# Substitutions in a minibinder for a type III secretion chaperone

The target is a type III secretion system chaperone from Hyphomicrobiales.

Target sequence: MTDLEFLTSLIAEVGTRDDDIAGVLRTSPNSWLVRFADVDVEIEHQASRDRLVFASVIGPTLAGNREAVLEALLCYGFLWRQTGGMRMALTEPGGDVLQLFDLEAARIDLATLTNVVVNMADNTRNWRVFLAAAADAGSIAAPAQAPAVDSMIRI

Starting binder: GLEKIKELLREAAKKSPTLGYWASIAMKGLENPSPSVIPIVFVIVRQMIKEGEPELLNKIVDELEKYFKSELPGNAKMAEEAAEKVREQIALK

The predicted pose of the binder on its target:
């Protein structure tokens, strides 16, 4: 079982490795937030499997193109080898699109942790561009349901 | 390059509203290529297979692969693999 104080120290050090990171916060005994100007990446240690789970919010889908966007996101999941394991989920029916990644905590090092966080922030920005483009291109449409969310990551 | 890709995407867009929808989304992502854009753009092209002419779609895939290999040489193998998956799907049509 990887030590949570070790993880806290390592995650704090990520904040010194990239000028785009505005801060690092410990949000619970087993969770942290890496904050960029425009993206938050949440990290949670999952004790039952000794894994780190990473999450970032992409944003809402629009009612007019929701089905087409969800289909593309599922097809993106099919390319998991090319995304390195990055994938998309909804927090609930009608909810925001969330990006997820996970890996073993036992062999985590600073370079890997920094790369995951920075790449998630970049992928979040790129998907936000694509979702905005999909909204601008017009409606194909079914109506959206209103979301409710307590945390980006579930145990 | 990028201008050839845009020309091919505009050609596809003339064929149907659905192709136009995906072509415009793909064009937007190509303005600022980065490694994470590669699988996203190929997913967008994959959405075009249902209505797209195979010959035109294969030209688009070929030009995209060339573009990503040139702009992002450290990701050339990943770009090649993503392109090949889309070619396989086009061939099933």
């Amino acid at each position: 079982m990887t030590d949570l104080e070790f993880l806290t120290s390592l995650i704090a050090e990520v904040g010194t490795r990239d000028d785009d990171i505005a801060g690092v916060l410990r949000t619970s005994p087993n969770s942290w937030l890496v904050r960029f100007a425009d993206v938050d990446v949440e990290i949670e240690h999952q004790a039952s499997r000794d894994r780190l789970v990473f999450a970032s919010v992409i944003g809402p889908t629009l009612a007019g193109n929701r089905e087409a966007v969800l289909e593309a996101l599922l097809c993106y999941g099919f390319l998991w080898r090319q995304t390195g394991g990055m994938r998309m989920a909804l927090t609930e029916p009608g909810g925001d699109v969330l990006q997820l990644f996970d890996l073993e905590a036992a062999r985590i090092d600073l370079a890997t942790l920094t790369n995951v966080v920075v790449n998630m922030a970049d992928n979040t920005r790129n998907w936000r561009v694509f979702l905005a483009a999909a909204a601008d291109a017009g409606s194909i449409a079914a109506p959206a349901q209103a979301p409710a969310v307590d945390s980006m990551i579930r145990i | 390059g990028l201008e050839k890709i845009k020309e091919l995407l505009r050609e596809a867009a003339k064929k149907s509203p659905t192709l136009g929808y995906w072509a415009s989304i793909a064009m937007k992502g190509l303005e600022n290529p980065s490694p994470s854009v590669i699988p996203i753009v190929f997913v967008i092209v994959r959405q075009m297979i249902k209505e797209g002419e195979p010959e035109l779609l294969n030209k688009i895939v070929d030009e995209l692969e060339k573009y990503f290999k040139s702009e992002l040489p450290g990701n050339a193998k990943m770009a090649e693999e993503a392109a090949e998956k889309v070619r396989e799907q086009i061939a099933l049509k």

Every structure and outcome below is a prediction, and none rests on a binding measurement.

## 1. I44K+A82V

The binder's I44, in helix 3, lay against target F130, while its A82, in helix 5, only grazed target Q82. Replacing both was predicted to be severely damaging, and the pair was dropped. The model could no longer place the binder reliably. A charge beside the aromatic ring is the likelier cause, although neither substitution was tested alone.

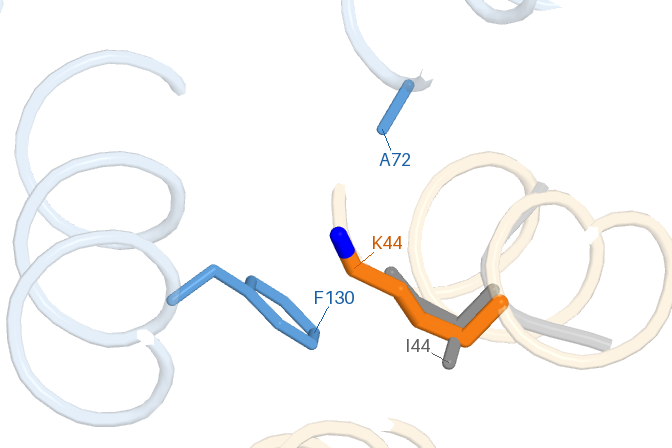
I44K near target A72 and F130, with the variant laid onto the earlier pose; in close-ups the old side chain is gray, the new one orange and target residues blue. In every panel, a dashed line is a polar contact in that particular model; the discussion ignores those that don't recur across predictions.

## 2. M78K

In binder helix 5, M78 rested on target Q82. Predicted binding was essentially unchanged with lysine, so methionine stayed. Lysine reached the same glutamine, suggesting that either long, flexible side chain could serve.

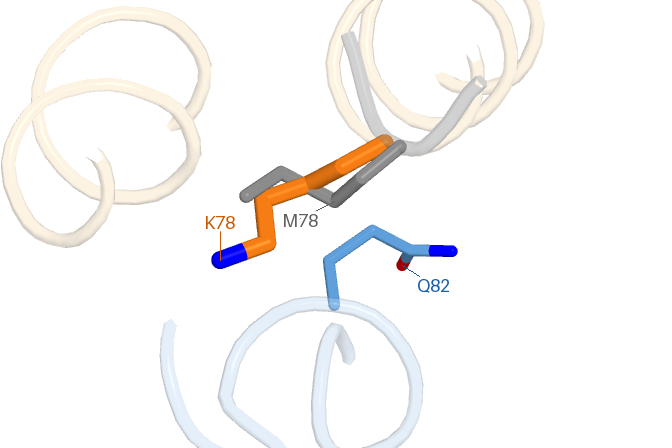
M78K beside target Q82.

## 3. Y21F+Q47M

Binder Y21, in helix 2, touched target N65, A134 and A137, and Q47, in helix 3, touched target A72. Predicted binding improved greatly, making this the best design so far. F21 kept the tyrosine's partners and added target I140, while M47 touched target E71 as well as A72. Both substitutions remove polar groups, which may suit these alanine-rich surfaces, but their contributions could not be separated.

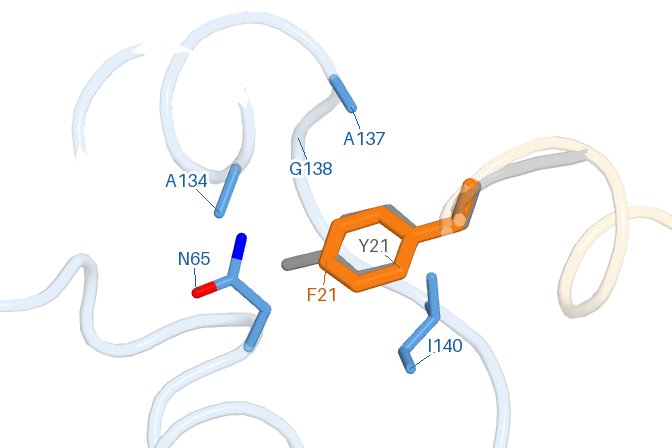
Y21F among target N65, A134, A137, G138 and I140, with the old binder laid onto the new pose.

## 4. S36I

Binder S36, in helix 3, hydrogen-bonded to target N126 and touched N123. By the model, the isoleucine variant was far less likely to bind, and it was discarded. I36 still met N123 but could not form the hydrogen bond, and binder F21, P39 and I40 also lost contacts. This polar patch probably needs a hydrogen-bonding partner.

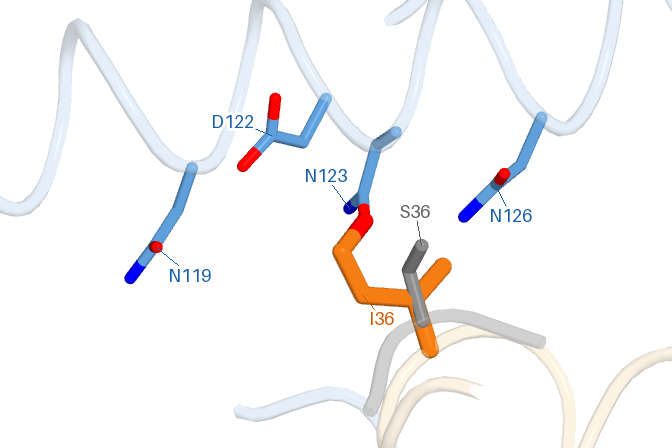
S36I near target N119, D122, N123 and N126.

## 5. A82P

The binder's A82 had only a glancing contact with target Q82. Proline was predicted to be tolerated, though it brought no gain and was not kept. It sat more firmly against the glutamine, while binder M78 lost target Q82 and binder K85 lost target L79. Proline often disturbs helices, so the mild result suggests that helix 5 contributed little.

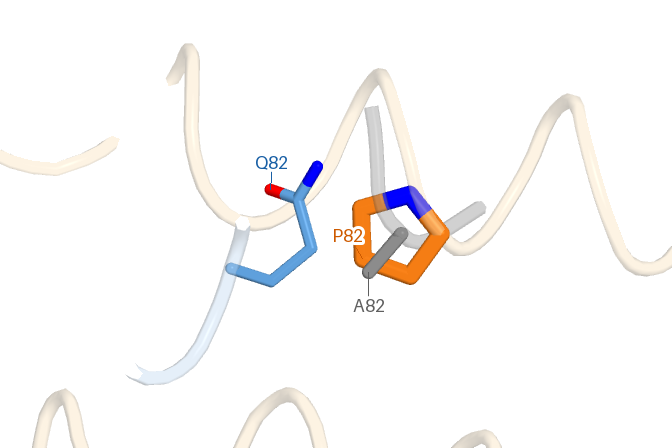
A82P beside target Q82.

## 6. V41L

In the starting design, binder V41 in helix 3 leaned on target F130. Leucine left predicted binding about the same and was not adopted. It also touched the ring, while binder S36 gained a hydrogen bond to target D122 and binder F21 lost target I140. There seemed to be room for a slightly larger aliphatic residue, but no reward.

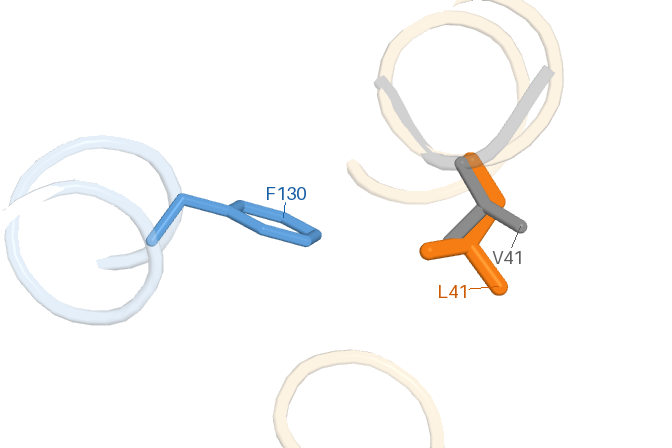
V41L beside target F130.

## 7. R46E

Binder R46, in helix 3, just brushed target C75. Reversing its charge reduced predicted binding, so arginine remained. Glutamate was equally marginal at C75, but binder F21 lost target I140 and binder E81 lost a hydrogen bond to target Q82. The local contacts do not explain the decline, although an unfavorable longer-range charge effect is possible.

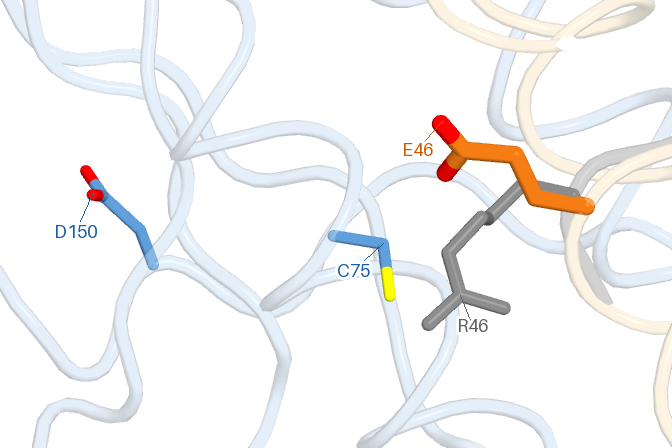
R46E with target C75 and D150.

## 8. G29N

With no side chain, G29 in binder helix 2 scarcely reached target F130. Asparagine was predicted to be advantageous and joined F21 and M47 in the best design so far. N29 lay against F130 and hydrogen-bonded to the backbone of target N126.

Binder W22 also gained F130, and binder S34 and S36 formed hydrogen bonds to target D122. Meanwhile, binder I40 lost target Y76 and F130, and F21 lost I140. Filling the space beside F130 plausibly helped the interface settle.

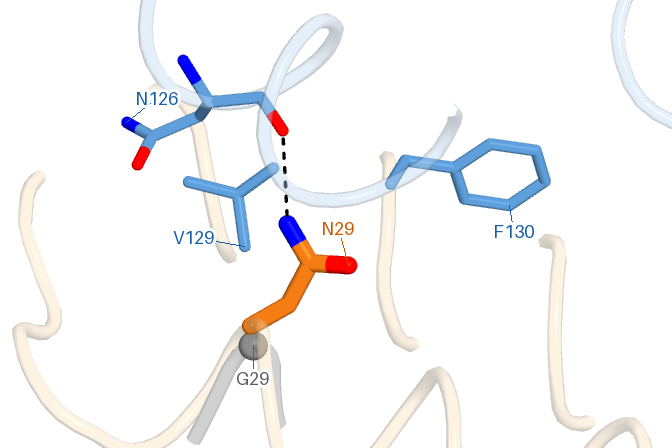
G29N near target N126, V129 and F130.

## 9. K85R

Binder K85, in helix 5, lay across target F78 and L79. The arginine variant was neither superior nor inferior by the score and was set aside. R85 kept L79, lost F78 and sat near the like charge of target R81. The exact shape of this basic side chain apparently mattered little.

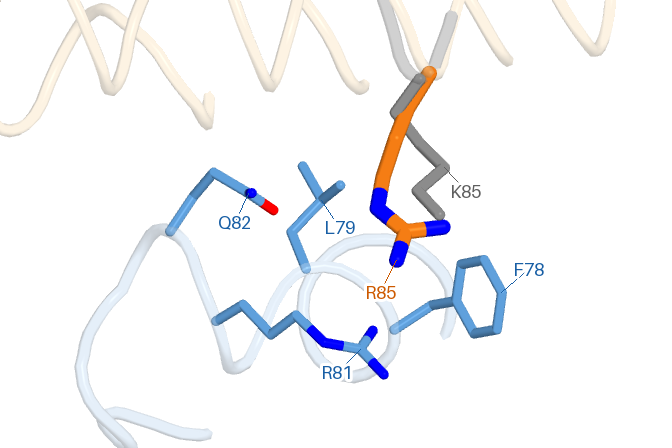
K85R near target F78, L79, R81 and Q82.

## 10. I25F

In binder helix 2, I25 nestled against target F130, A133 and A134. Phenylalanine sharply reduced predicted binding and was rejected. No dependable bound arrangement emerged, so its contacts could not be read. A rigid ring was probably too bulky for the space that isoleucine filled.

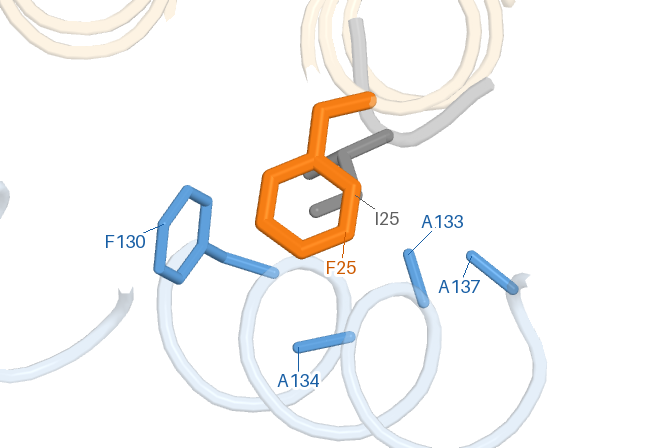
I25F near target F130, A133, A134 and A137.

## 11. M78E

Binder M78 still rested on target Q82. The model found the glutamate variant about as likely to bind, and it was not carried forward. E78 had no consistent target partner, binder E81 also lost Q82, and binder F21 regained target I140. Together with the lysine result, this suggested that position 78 was dispensable for the interface.

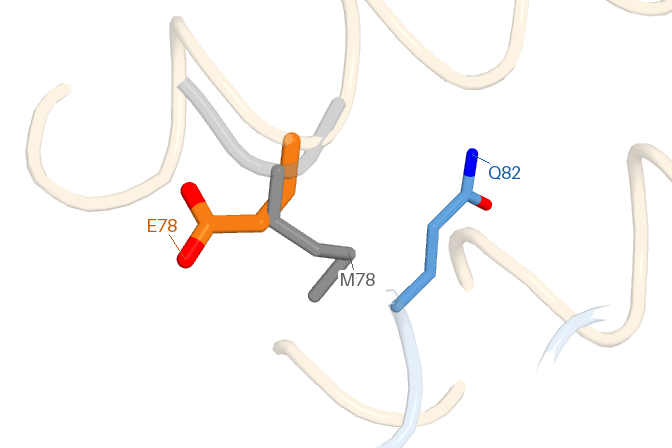
M78E near target Q82.

## 12. I25M

Methionine replaced binder I25 against target F130, A133 and A134. This variant was inferior by the score, so isoleucine was retained. M25 touched the same residues, although binder N29 lost its hydrogen bond to the target backbone. Given the phenylalanine result, the site seemed to prefer a compact, branched shape, with a flexible chain less disruptive than a ring.

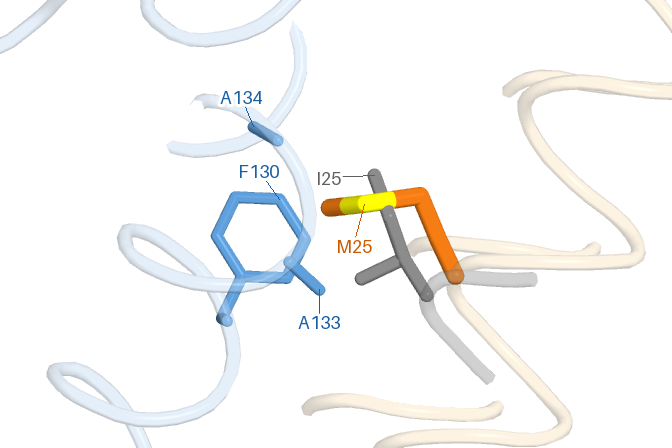
I25M against target F130, A133 and A134.

## 13. I44Y

Binder I44 bordered the ring of target F130. Tyrosine was predicted to be highly damaging and went no further. Y44 still touched F130, but binder N29 no longer did. Its bulk or its hydroxyl may have upset the fit around the ring, consistent with the earlier lysine variant.

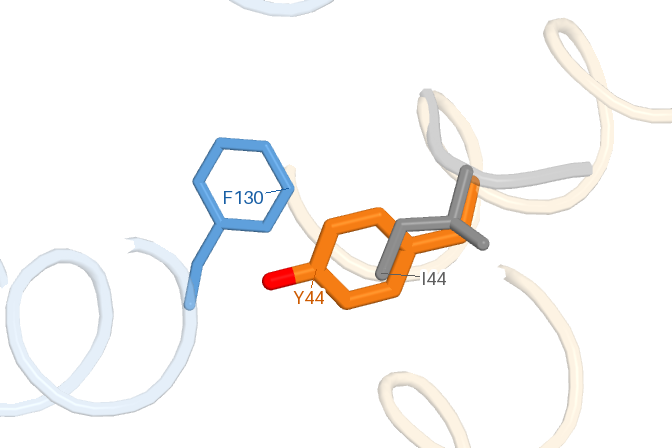
I44Y beside target F130.

## 14. P39L

Binder P39, in helix 3, touched target Y76 and T83. Predicted binding held steady with leucine, and proline stayed. L39 kept Y76 and exchanged T83 for target L79 and Q82. Binder S36 gained a backbone hydrogen bond to target D122, while binder M78 and E81 lost Q82. These gains and losses may have balanced out.

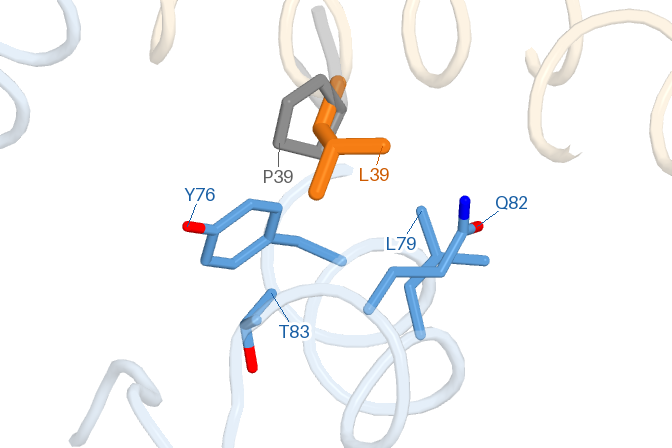
P39L among target Y76, L79, Q82 and T83.

## 15. V43F+I44V

In binder helix 3, V43 sat against target A72, C75 and Y76, and I44 against target F130. The double variant was less likely to bind, by the model, and was not kept. F43 additionally reached target L79 and W127, and V44 still met F130. However, binder N29 shifted from target N126 and F130 to V129, and target A68 traded binder W22 for F21. Either the larger ring or the shorter valine could have unsettled the fit.

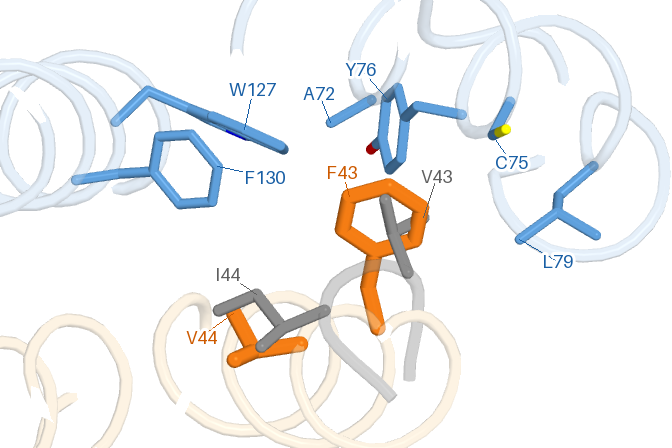
V43F+I44V near target A72, C75, Y76, L79, W127 and F130.

## 16. N29V

Binder N29 touched target F130 and hydrogen-bonded to the backbone of target N126. Valine was predicted to be tolerated, without earning a place in the design. It kept the F130 contact but gave up the hydrogen bond. Asparagine's advantage over glycine therefore probably owed more to filling space than to that bond.

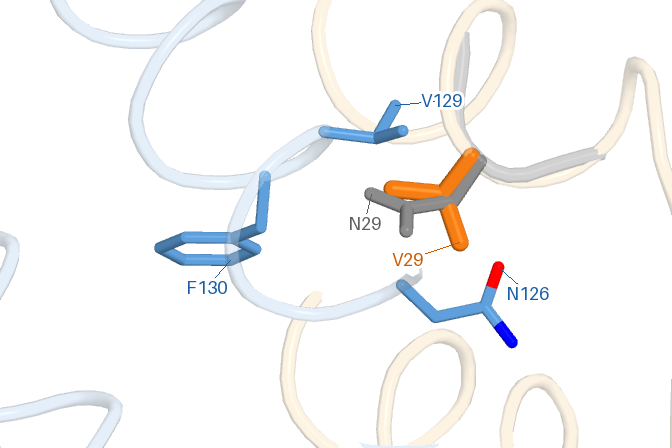
N29V near target N126, V129 and F130.

## 17. S36T+M78K

Binder S36 hydrogen-bonded to target D122 and N126 and touched N123, while binder M78 lay on target Q82. Predicted binding was effectively unchanged, and neither substitution was retained. K78 again met Q82. T36 preserved serine's hydrogen bonds, added one to the N123 backbone and reached target N119. Threonine is branched like isoleucine, so the contrast with S36I points to the hydroxyl as the useful feature.

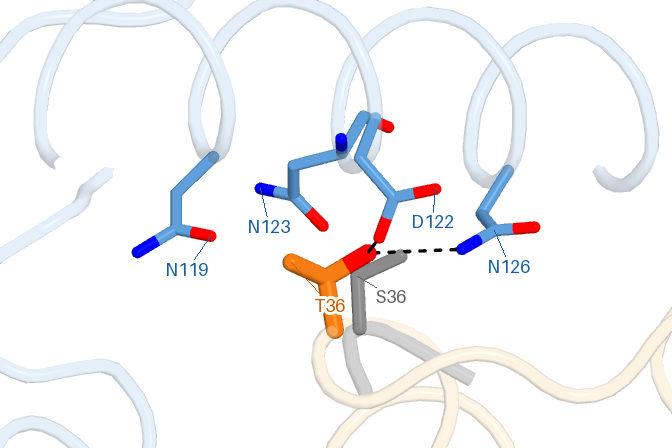
S36T near target N119, D122, N123 and N126.

## 18. K15L

Binder K15, in helix 1, had no lasting contact with the target. Leucine made no appreciable difference to predicted binding and was left out. It found no partner either, as expected for a position away from the interface.

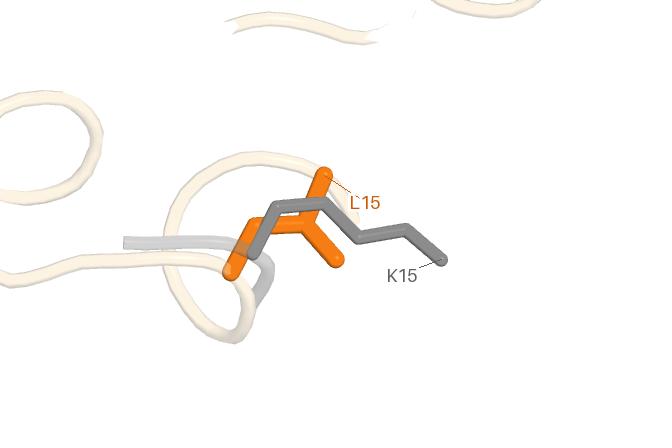
K15L, with no target residue close enough to be drawn.

## The final design and what the target favors

The best design overall was variant 8, carrying Y21F+G29N+Q47M. Its interface was modelled with confidence, and its predicted binding was greatly improved over the start.

Final binder: GLEKIKELLREAAKKSPTLGFWASIAMKNLENPSPSVIPIVFVIVRMMIKEGEPELLNKIVDELEKYFKSELPGNAKMAEEAAEKVREQIALK

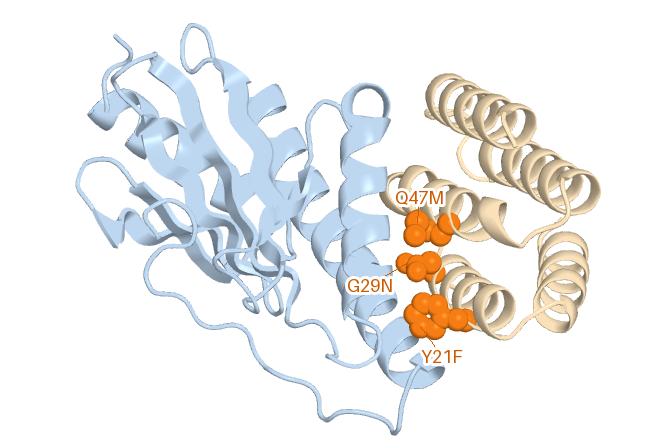
The final complex, with the target pale blue, the binder pale orange and the side chains that differ from the start as orange spheres.

The predictions favor a close nonpolar fit from binder helices 2 and 3 around target F130 and the nearby alanines. Isoleucine suited binder positions 25 and 44, and a modest side chain, asparagine or valine, suited 29. Binder F21 and M47 were favored as a pair, facing target A134 and A137, and E71 and A72, respectively. Binder W22 and I40 also lined this interface but were never varied.

At the polar patch around target D122 and N126, the predictions favor a small hydroxyl-bearing residue at binder position 36. They argue against isoleucine there, aromatic rings at 25 or 44, methionine at 25 and glutamate at 46. Lysine at 44 and phenylalanine at 43 are also suspect, though each was tried only in a pair. Binder positions 15, 39, 41, 78, 82 and 85 each accepted a substitution with little predicted effect.